# Nanobody substitutions against a cysteine-rich secretory protein family protein

The target was a cysteine-rich secretory protein family protein from Chloroflexota.

Target sequence, possibly a single domain: MPAAVSQPREFVSVEDRAVELLAAMNAARAQAGLEPLTWDSDLAAVALARAGDLIEHDYFDHYGPDGRSAFSELAARGIRYGLAGENLARNNYAEAKTVQAAFQGLMGSPGHRANILEPRFSRVGVAAVRAGRVWLYVTIFTD

Starting nanobody, numbered sequentially along the chain: DVQLQASGGGSVQAGGSLRLSCVASQNINIGFIMGWYRQVPGSQRERVALIGNGLTRYAGSVEGRFTISRDNAKNSIYLQMNNLKPEDSAVYYCRAFDINNYWGQGTQVTVSS

Predicted structure:
Amino acid sequence: MPAAVSQPREFVSVEDRAVELLAAMNAARAQAGLEPLTWDSDLAAVALARAGDLIEHDYFDHYGPDGRSAFSELAARGIRYGLAGENLARNNYAEAKTVQAAFQGLMGSPGHRANILEPRFSRVGVAAVRAGRVWLYVTIFTD
Amino acid sequence: DVQLQASGGGSVQAGGSLRLSCVASQNINIGFIMGWYRQVPGSQRERVALIGNGLTRYAGSVEGRFTISRDNAKNSIYLQMNNLKPEDSAVYYCRAFDINNYWGQGTQVTVSS
């Protein structure tokens, strides 16, 4: 028998929600006197890979069962950084409300808020995925 | 409190060109993402193009034919539409967003075959 092949759980990547979350974060940064974060396609790919891993292995944490993380994914892809961070959010709100709910939850969490408002971060990638009734957001920040 | 005014719609024959403009009133910072959407009656609005925060995107059906551009000094975006096809006929809306959504009034584009 080959090694167990996980049946992929169905999920859909929805770029519009990812872009909307970025815009919300940059509004918060502007209010704090910070420069906006700039979308980085490589960081977005890391975010999507992370979202897929969270769904496939059914966990919601910065570290997966095998120790995989945003940091190991950045390293595997050869992405250079001096500082990196990850934010995770999930909710089951309707599509029209899910981004605002995610943003409000992240800003209400001290660790997640600290990443959003970190002056040393300049690059960002966001994945927004829907799996069944759940919206999952992964944000990867670097300098 | 951001108001958007779109213009430049009209009627053209297939293969023609149009240029849409959208001017934001004030208080647009560089963190806003702006874009163009279109809607055919009975359908949902479809994203046509986005620009901002290091990101430029086009719908697959318009890539290579449409070009979005942004002039931050004038709080404006533009959509240059070349090689127009009848399926491009729609009401076109500009959008600006951060945590809030701001939509302009639509401008009709009609492409006859």

All structures and outcomes here came from computed predictions of the interface, and no affinity was measured.

## Design 1: R57I, R95E

The R57I/R95E variant's predicted grip on the target was far looser than the starting design's. Binder R57 in CDR2 and R95 in CDR3 had formed salt bridges with target E15 and E20, respectively. The variant could not be placed with confidence, plausibly because it removed positive charges and added a negative one opposite an acidic helix. The starting design remained the running best.

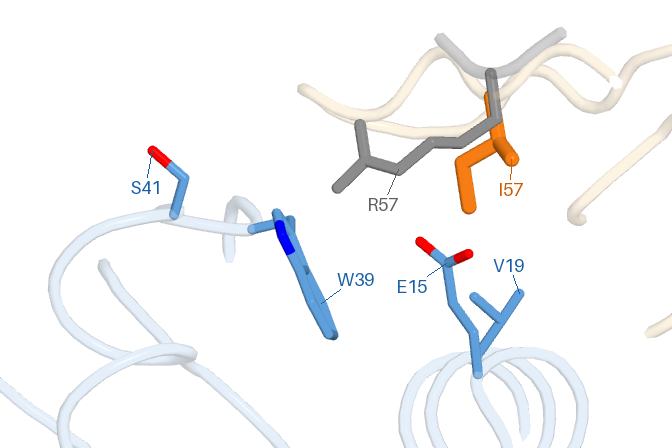
R57I near target E15, V19, W39 and S41, with the old side chain in gray, the new one in orange and target residues in blue. Each close-up shows one of several predicted models, with close polar atoms joined by dashes; a bond that most other predictions lack is treated as absent in the text.

## Design 2: N53D, G54D

With N53D and G54D, predicted binding went down sharply. In CDR2, N53 had rested against target L22 and hydrogen-bonded to N26, and its backbone had paired with that of target W39. Binder G54 had only grazed target T38 and W39. No reliable pose emerged, perhaps because adjacent carboxylates are costly to shield from water. Both substitutions were dropped.

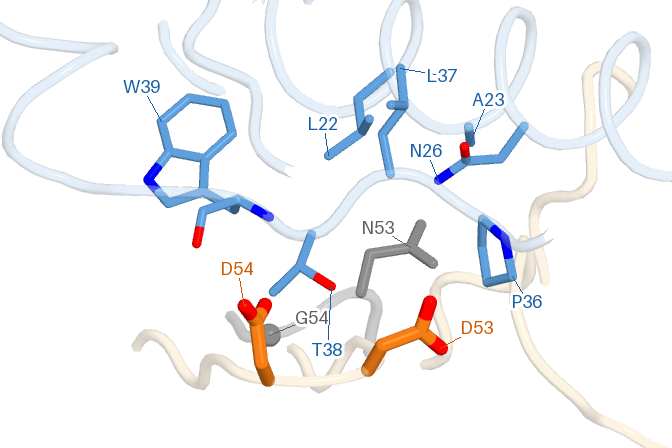
N53D and G54D, overlaid on the earlier pose, near target L22, N26, T38 and W39.

## Design 3: G54V, F97L

In the G54V/F97L variant, the modelled interaction with the target was greatly weakened. F97 in CDR3 had covered target V19, E20 and A23, while the variant's placement was uncertain. Valine may have strained CDR2 where glycine allowed flexibility, or leucine may have fitted the helix poorly. Neither was kept.

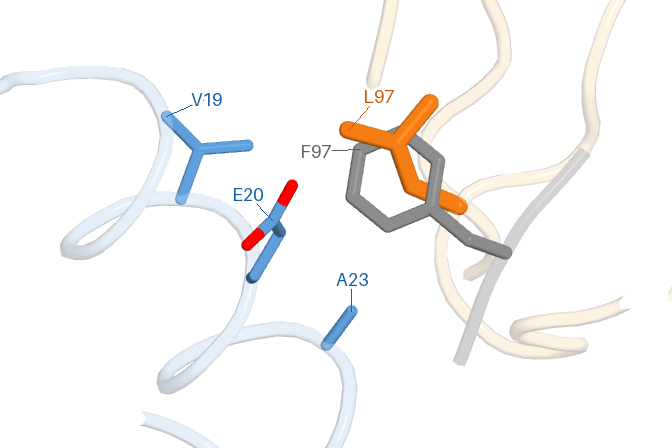
F97L, overlaid on the earlier pose, beside target V19, E20 and A23.

## Design 4: F97R, D98I

The F97R/D98I variant's computed grip was much looser, and it was discarded. These CDR3 positions had lain along the target helix, F97 over V19, E20 and A23, and D98 against A27. A charged arginine might suit that largely nonpolar patch badly, but there was no dependable model of the new contacts.

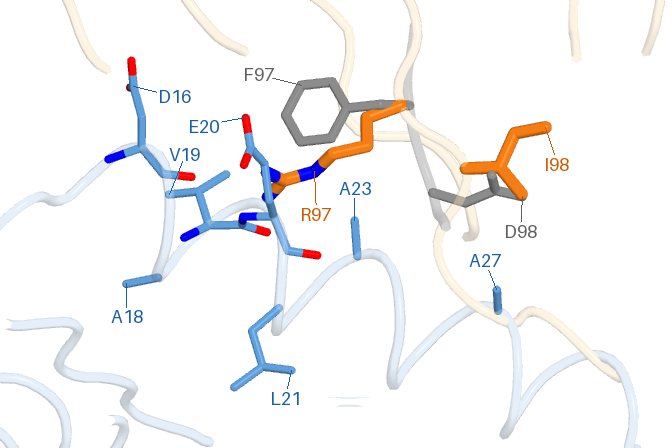
F97R and D98I, superimposed on the earlier pose, along target V19, E20, A23 and A27.

## Design 5: R57Q, I99L

Predicted binding fell steeply with R57Q and I99L, leaving the running best unchanged. Binder R57 had paired with target E15, and I99 in CDR3 had touched target A24 and F103. Neutral glutamine cannot form a salt bridge, which offered one explanation, although the pose was unresolved and the substitutions' effects could not be separated.

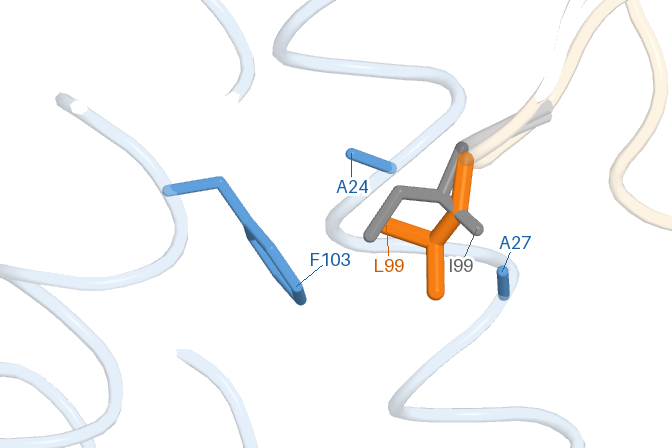
I99L, superimposed on the earlier pose, near target A24, A27 and F103.

## Design 6: F97H

In the F97H variant, the predicted interaction was weakened. Histidine stayed against target E20 but lost phenylalanine's contacts with V19 and A23. Elsewhere, binder N53 exchanged its hydrogen bond to target N26 for bonds to T38 and the L37 backbone, and binder L55 reached target V19. The smaller, more polar ring probably covered the helix less well, and F97 stayed.

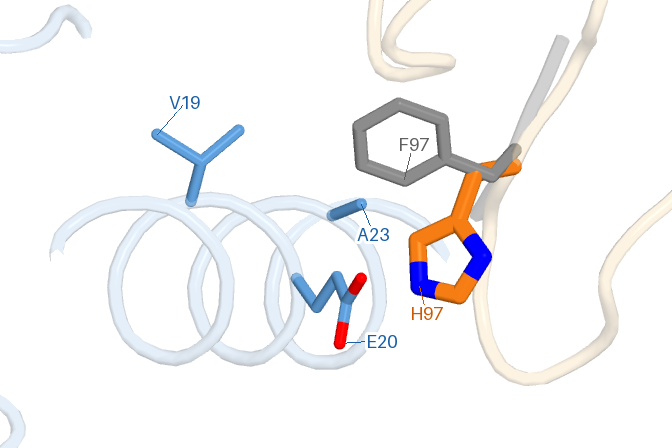
F97H beside target V19, E20 and A23.

## Design 7: G31D, G54N, D98W

The modelled grip of the G31D/G54N/D98W variant was far looser than before. G31 in CDR1 had brushed target N26 and P36, binder G54 had skimmed target T38 and W39, and binder D98 had met target A27. Enlarging them all may have crowded the interface, but no trustworthy arrangement was found to show this. The design was set aside.

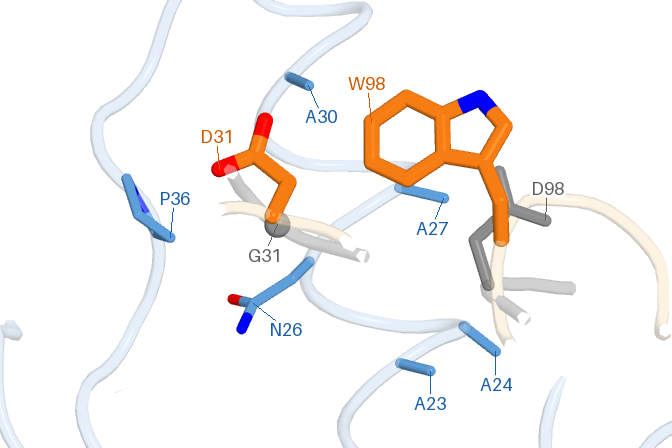
D98W and G31D near target N26, A27, A30 and P36.

## Design 8: N53M, R95H

With N53M and R95H, expected binding dropped a long way, and neither was retained. Methionine lacks the amide through which binder N53 had bonded to target N26. Histidine, shorter than arginine and mostly neutral, is a poor replacement in a salt bridge to target E20. Either loss could have mattered, as the new contacts could not be assigned.

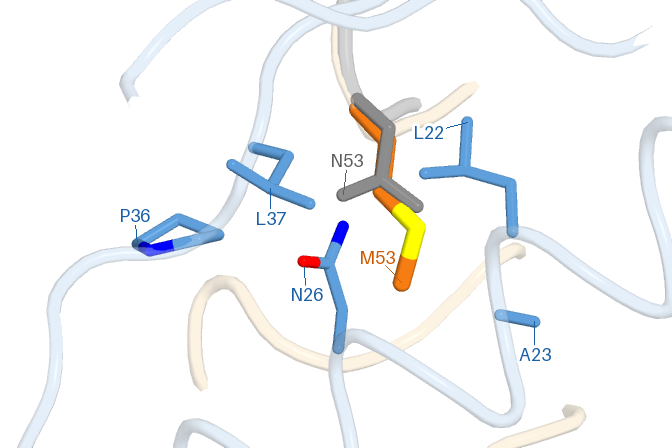
N53M among target L22, A23, N26, P36 and L37.

## Design 9: L55Y, D98Y

In the L55Y/D98Y variant, the computed interaction was severely weakened. L55 in CDR2 had leaned on target W39, and binder D98 on target A27. The tyrosines may have been too bulky for one or both sites, though the complex was too uncertain to tell. Neither was carried forward.

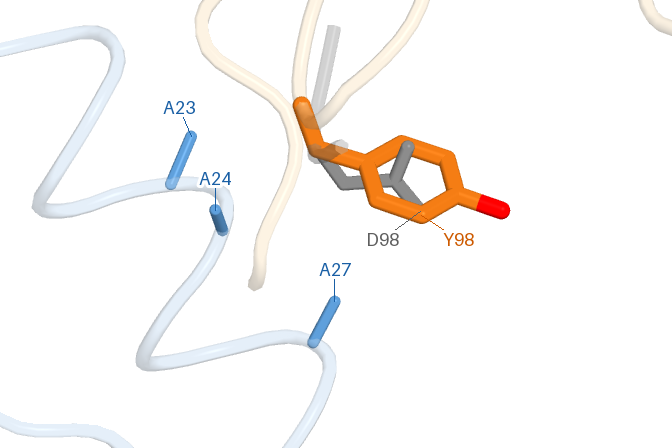
D98Y near target A23, A24 and A27.

## Design 10: N53S, R57F, D98T

The N53S/R57F/D98T variant was predicted to hold the target far more loosely. The original side chains had contacted target L22 and N26, E15, and A27, respectively, and the variant had no convincing binding geometry. As in designs 1 and 5, the charge facing target E15 was removed, a possible cause that was never isolated. The starting design was still the running best.

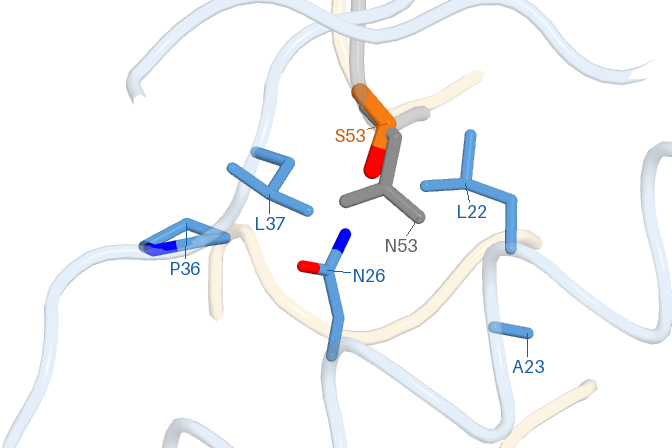
N53S, laid onto the earlier pose, near target L22, N26, P36 and L37.

## Design 11: G31Y, D98N

With G31Y and D98N, predicted binding went up. Where glycine had hardly reached the target, Y31 lay against target N26, A30 and P36 and hydrogen-bonded to the L34 backbone. Binder N98 kept the contact with target A27, and binder L55 gained one with target V19. Filling the junction between the target's helix and loop seemed the likelier benefit, although removing the charge at position 98 may also have helped. This became the running best.

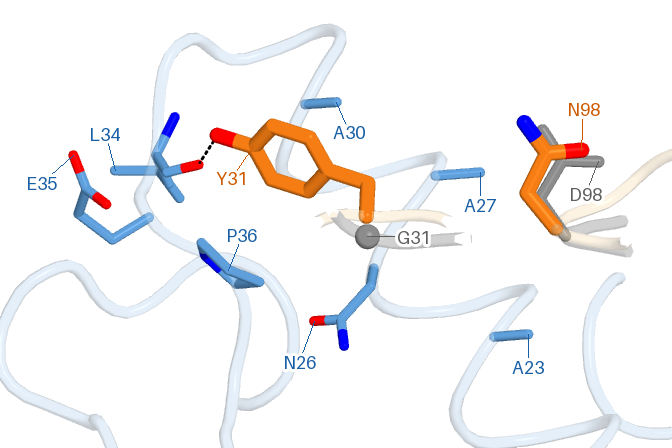
G31Y and D98N with target N26, A27, A30, L34 and P36.

## Design 12: Y31W

In the Y31W variant, the modelled interaction was weakened. Tryptophan still touched target N26 and A30 but lost the P36 contact and the hydrogen bond to the L34 backbone. This suggested that a ring's shape and the placement of its donor mattered more than its size. Y31 was retained.

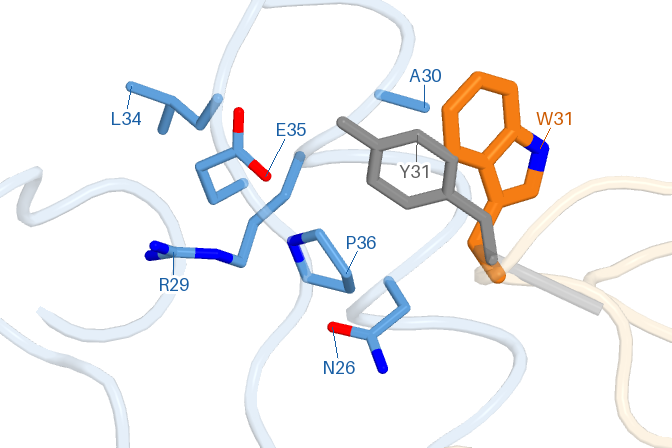
Y31W near target N26, A30, L34 and P36.

## Design 13: N53P

The N53P variant's predicted grip was tighter than before, and it became the running best. Proline preserved the backbone hydrogen bond with target W39 while giving up asparagine's contact with target L22 and its bond to N26. The contacts alone did not explain the gain. Proline's restricted backbone may have held CDR2 in a shape suited to pairing with the target loop.

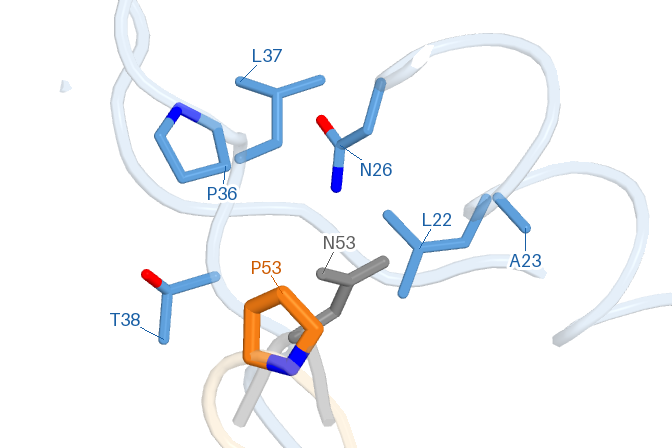
N53P among target L22, N26, P36, L37 and T38.

## Design 14: Y31L, L55E

Computed binding went down heavily with Y31L and L55E, and both were rejected. Leucine could not supply tyrosine's hydrogen bond to target L34, and glutamate put a charge where binder L55 had met the hydrophobic target residues V19 and W39. Both were plausible penalties, but the model gave no firm placement to examine.

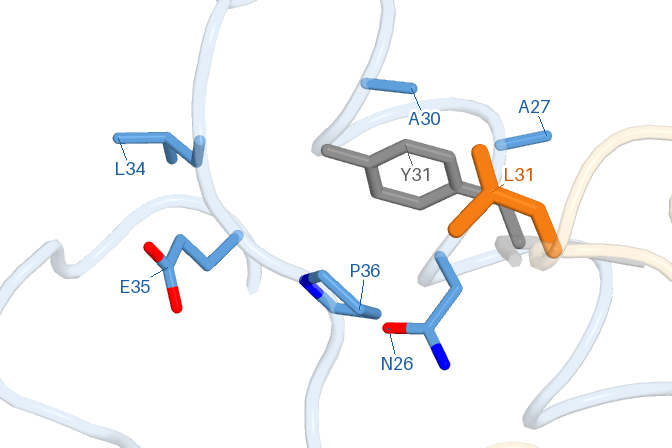
Y31L near target N26, A30, L34 and P36.

## Design 15: P53L, R57K, F97Y

In the P53L/R57K/F97Y variant, the predicted interaction was greatly weakened. Binder L53 kept the backbone bond to target W39 and added contacts with L22 and N26, while binder K57 maintained the salt bridge to target E15. Binder Y97 held target E20 and A23 but lost V19, and binder I33 lost target L22. These modest changes did not readily explain so large a drop, to which losing proline's rigidity may have contributed. The running best stood.

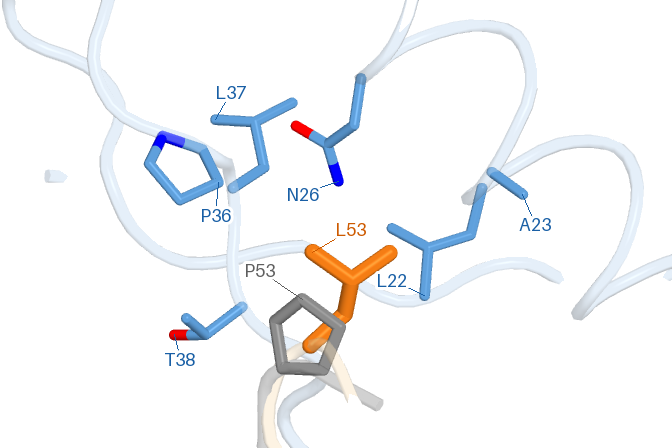
P53L among target L22, N26, P36, L37 and T38.

## Design 16: Y31G, P53S

The Y31G/P53S variant's expected grip was looser than that of the running best, so it was not kept. Glycine gave up tyrosine's packing and its bond to target L34, only skimming target A23 and N26. Serine touched target L22, bonded to N26 and kept the W39 backbone pairing, much as asparagine had. Those contacts apparently could not make up for the missing ring and proline.

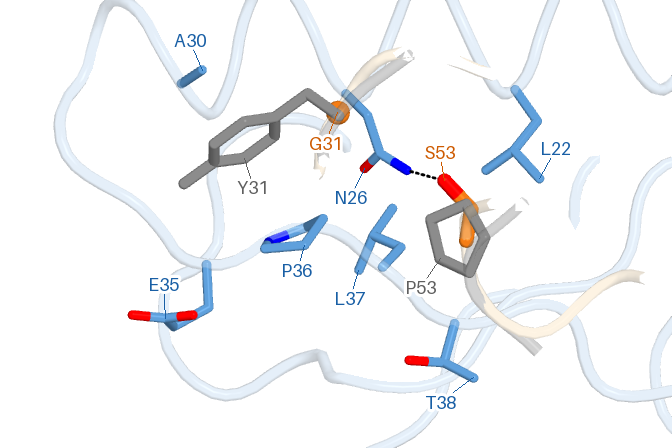
P53S and Y31G with target L22, N26, A30 and P36.

## Design 17: I30R, Y31H

With I30R and Y31H, predicted binding rose. In CDR1, R30 kept isoleucine's contact with target P36 and added a salt bridge to E35. Binder H31 reproduced tyrosine's contacts, including the bond to the target L34 backbone, and also touched target E35. The new charge pair was a likely contributor, though neither substitution was tested alone. Both entered the running best.

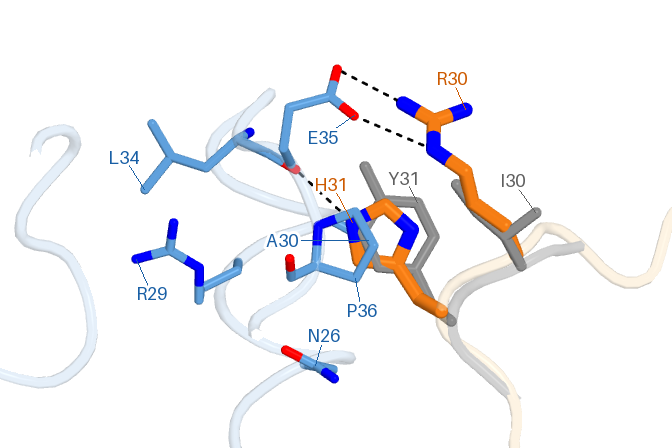
Y31H and I30R near target N26, A30, L34, E35 and P36.

## Design 18: H31Y, F97M, I99L

In the H31Y/F97M/I99L variant, the modelled interaction was strengthened, making it the running best. Y31 matched histidine's contacts. Binder M97 kept target V19 but released E20 and A23, and binder L99 kept target A24 and F103 while trading Q100 for A27.

Elsewhere, target D16 gained a hydrogen bond from framework Y37 and a salt bridge from binder R95, which also came close to the like-charged target R17. Binder R57 stopped packing against target E15 but kept its salt bridge, and binder N98 left target A27. Flexible methionine may have let the nanobody settle nearer target D16, but no single substitution could be credited.

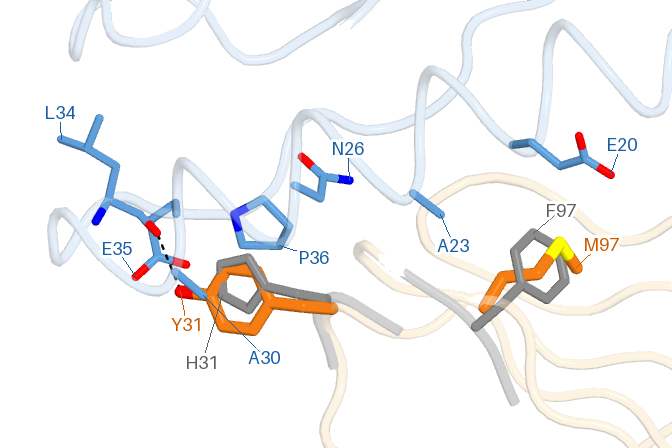
H31Y and F97M with target E20, A23, N26, L34 and P36.

## The resulting nanobody: I30R, G31Y, N53P, F97M, D98N, I99L

Design 18 was the best overall, with a confidently modelled interface and far better predicted binding than the starting design.

Final sequence: DVQLQASGGGSVQAGGSLRLSCVASQNINRYFIMGWYRQVPGSQRERVALIGPGLTRYAGSVEGRFTISRDNAKNSIYLQMNNLKPEDSAVYYCRAMNLNNYWGQGTQVTVSS

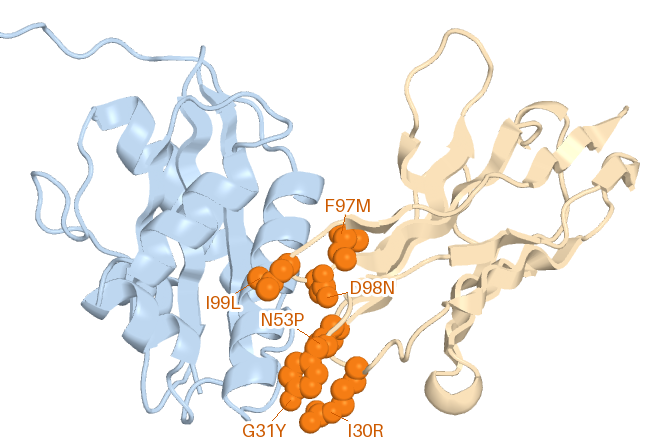
The whole final complex, with the target in pale blue, the binder in pale orange and side chains that differ from the start as orange spheres.

## What the predictions favored

The predictions favored positive side chains opposite the target's acidic residues: binder R47, R57 and R95 around target E15, D16 and E20, and binder R30 beside target E35. At binder position 31, they favored tyrosine or histidine, rings that could lie against target P36 while bonding to the L34 backbone. At position 53, proline was preferred to asparagine, with the backbone pairing to target W39 intact.

Between these polar anchors, the best model used hydrophobic side chains. Binder I33, L50, L55 and M97 gathered around target V19, with L55 also on target W39 and binder L99 on target A24, A27 and F103. Position 97 did not need a ring, and both residues that served there in a running best reached target V19.

The clearest substitutions to avoid were F97H and Y31W, each of which lowered predicted binding alone. The predictions also disfavored designs that replaced binder R57, R95 or G54, put acidic residues at positions 53 to 55, or placed bulky ones at 98. Those changes were always combined with others, so their individual costs remained uncertain. I99L showed why that caution matters, since it appeared in both a far poorer design and the best one.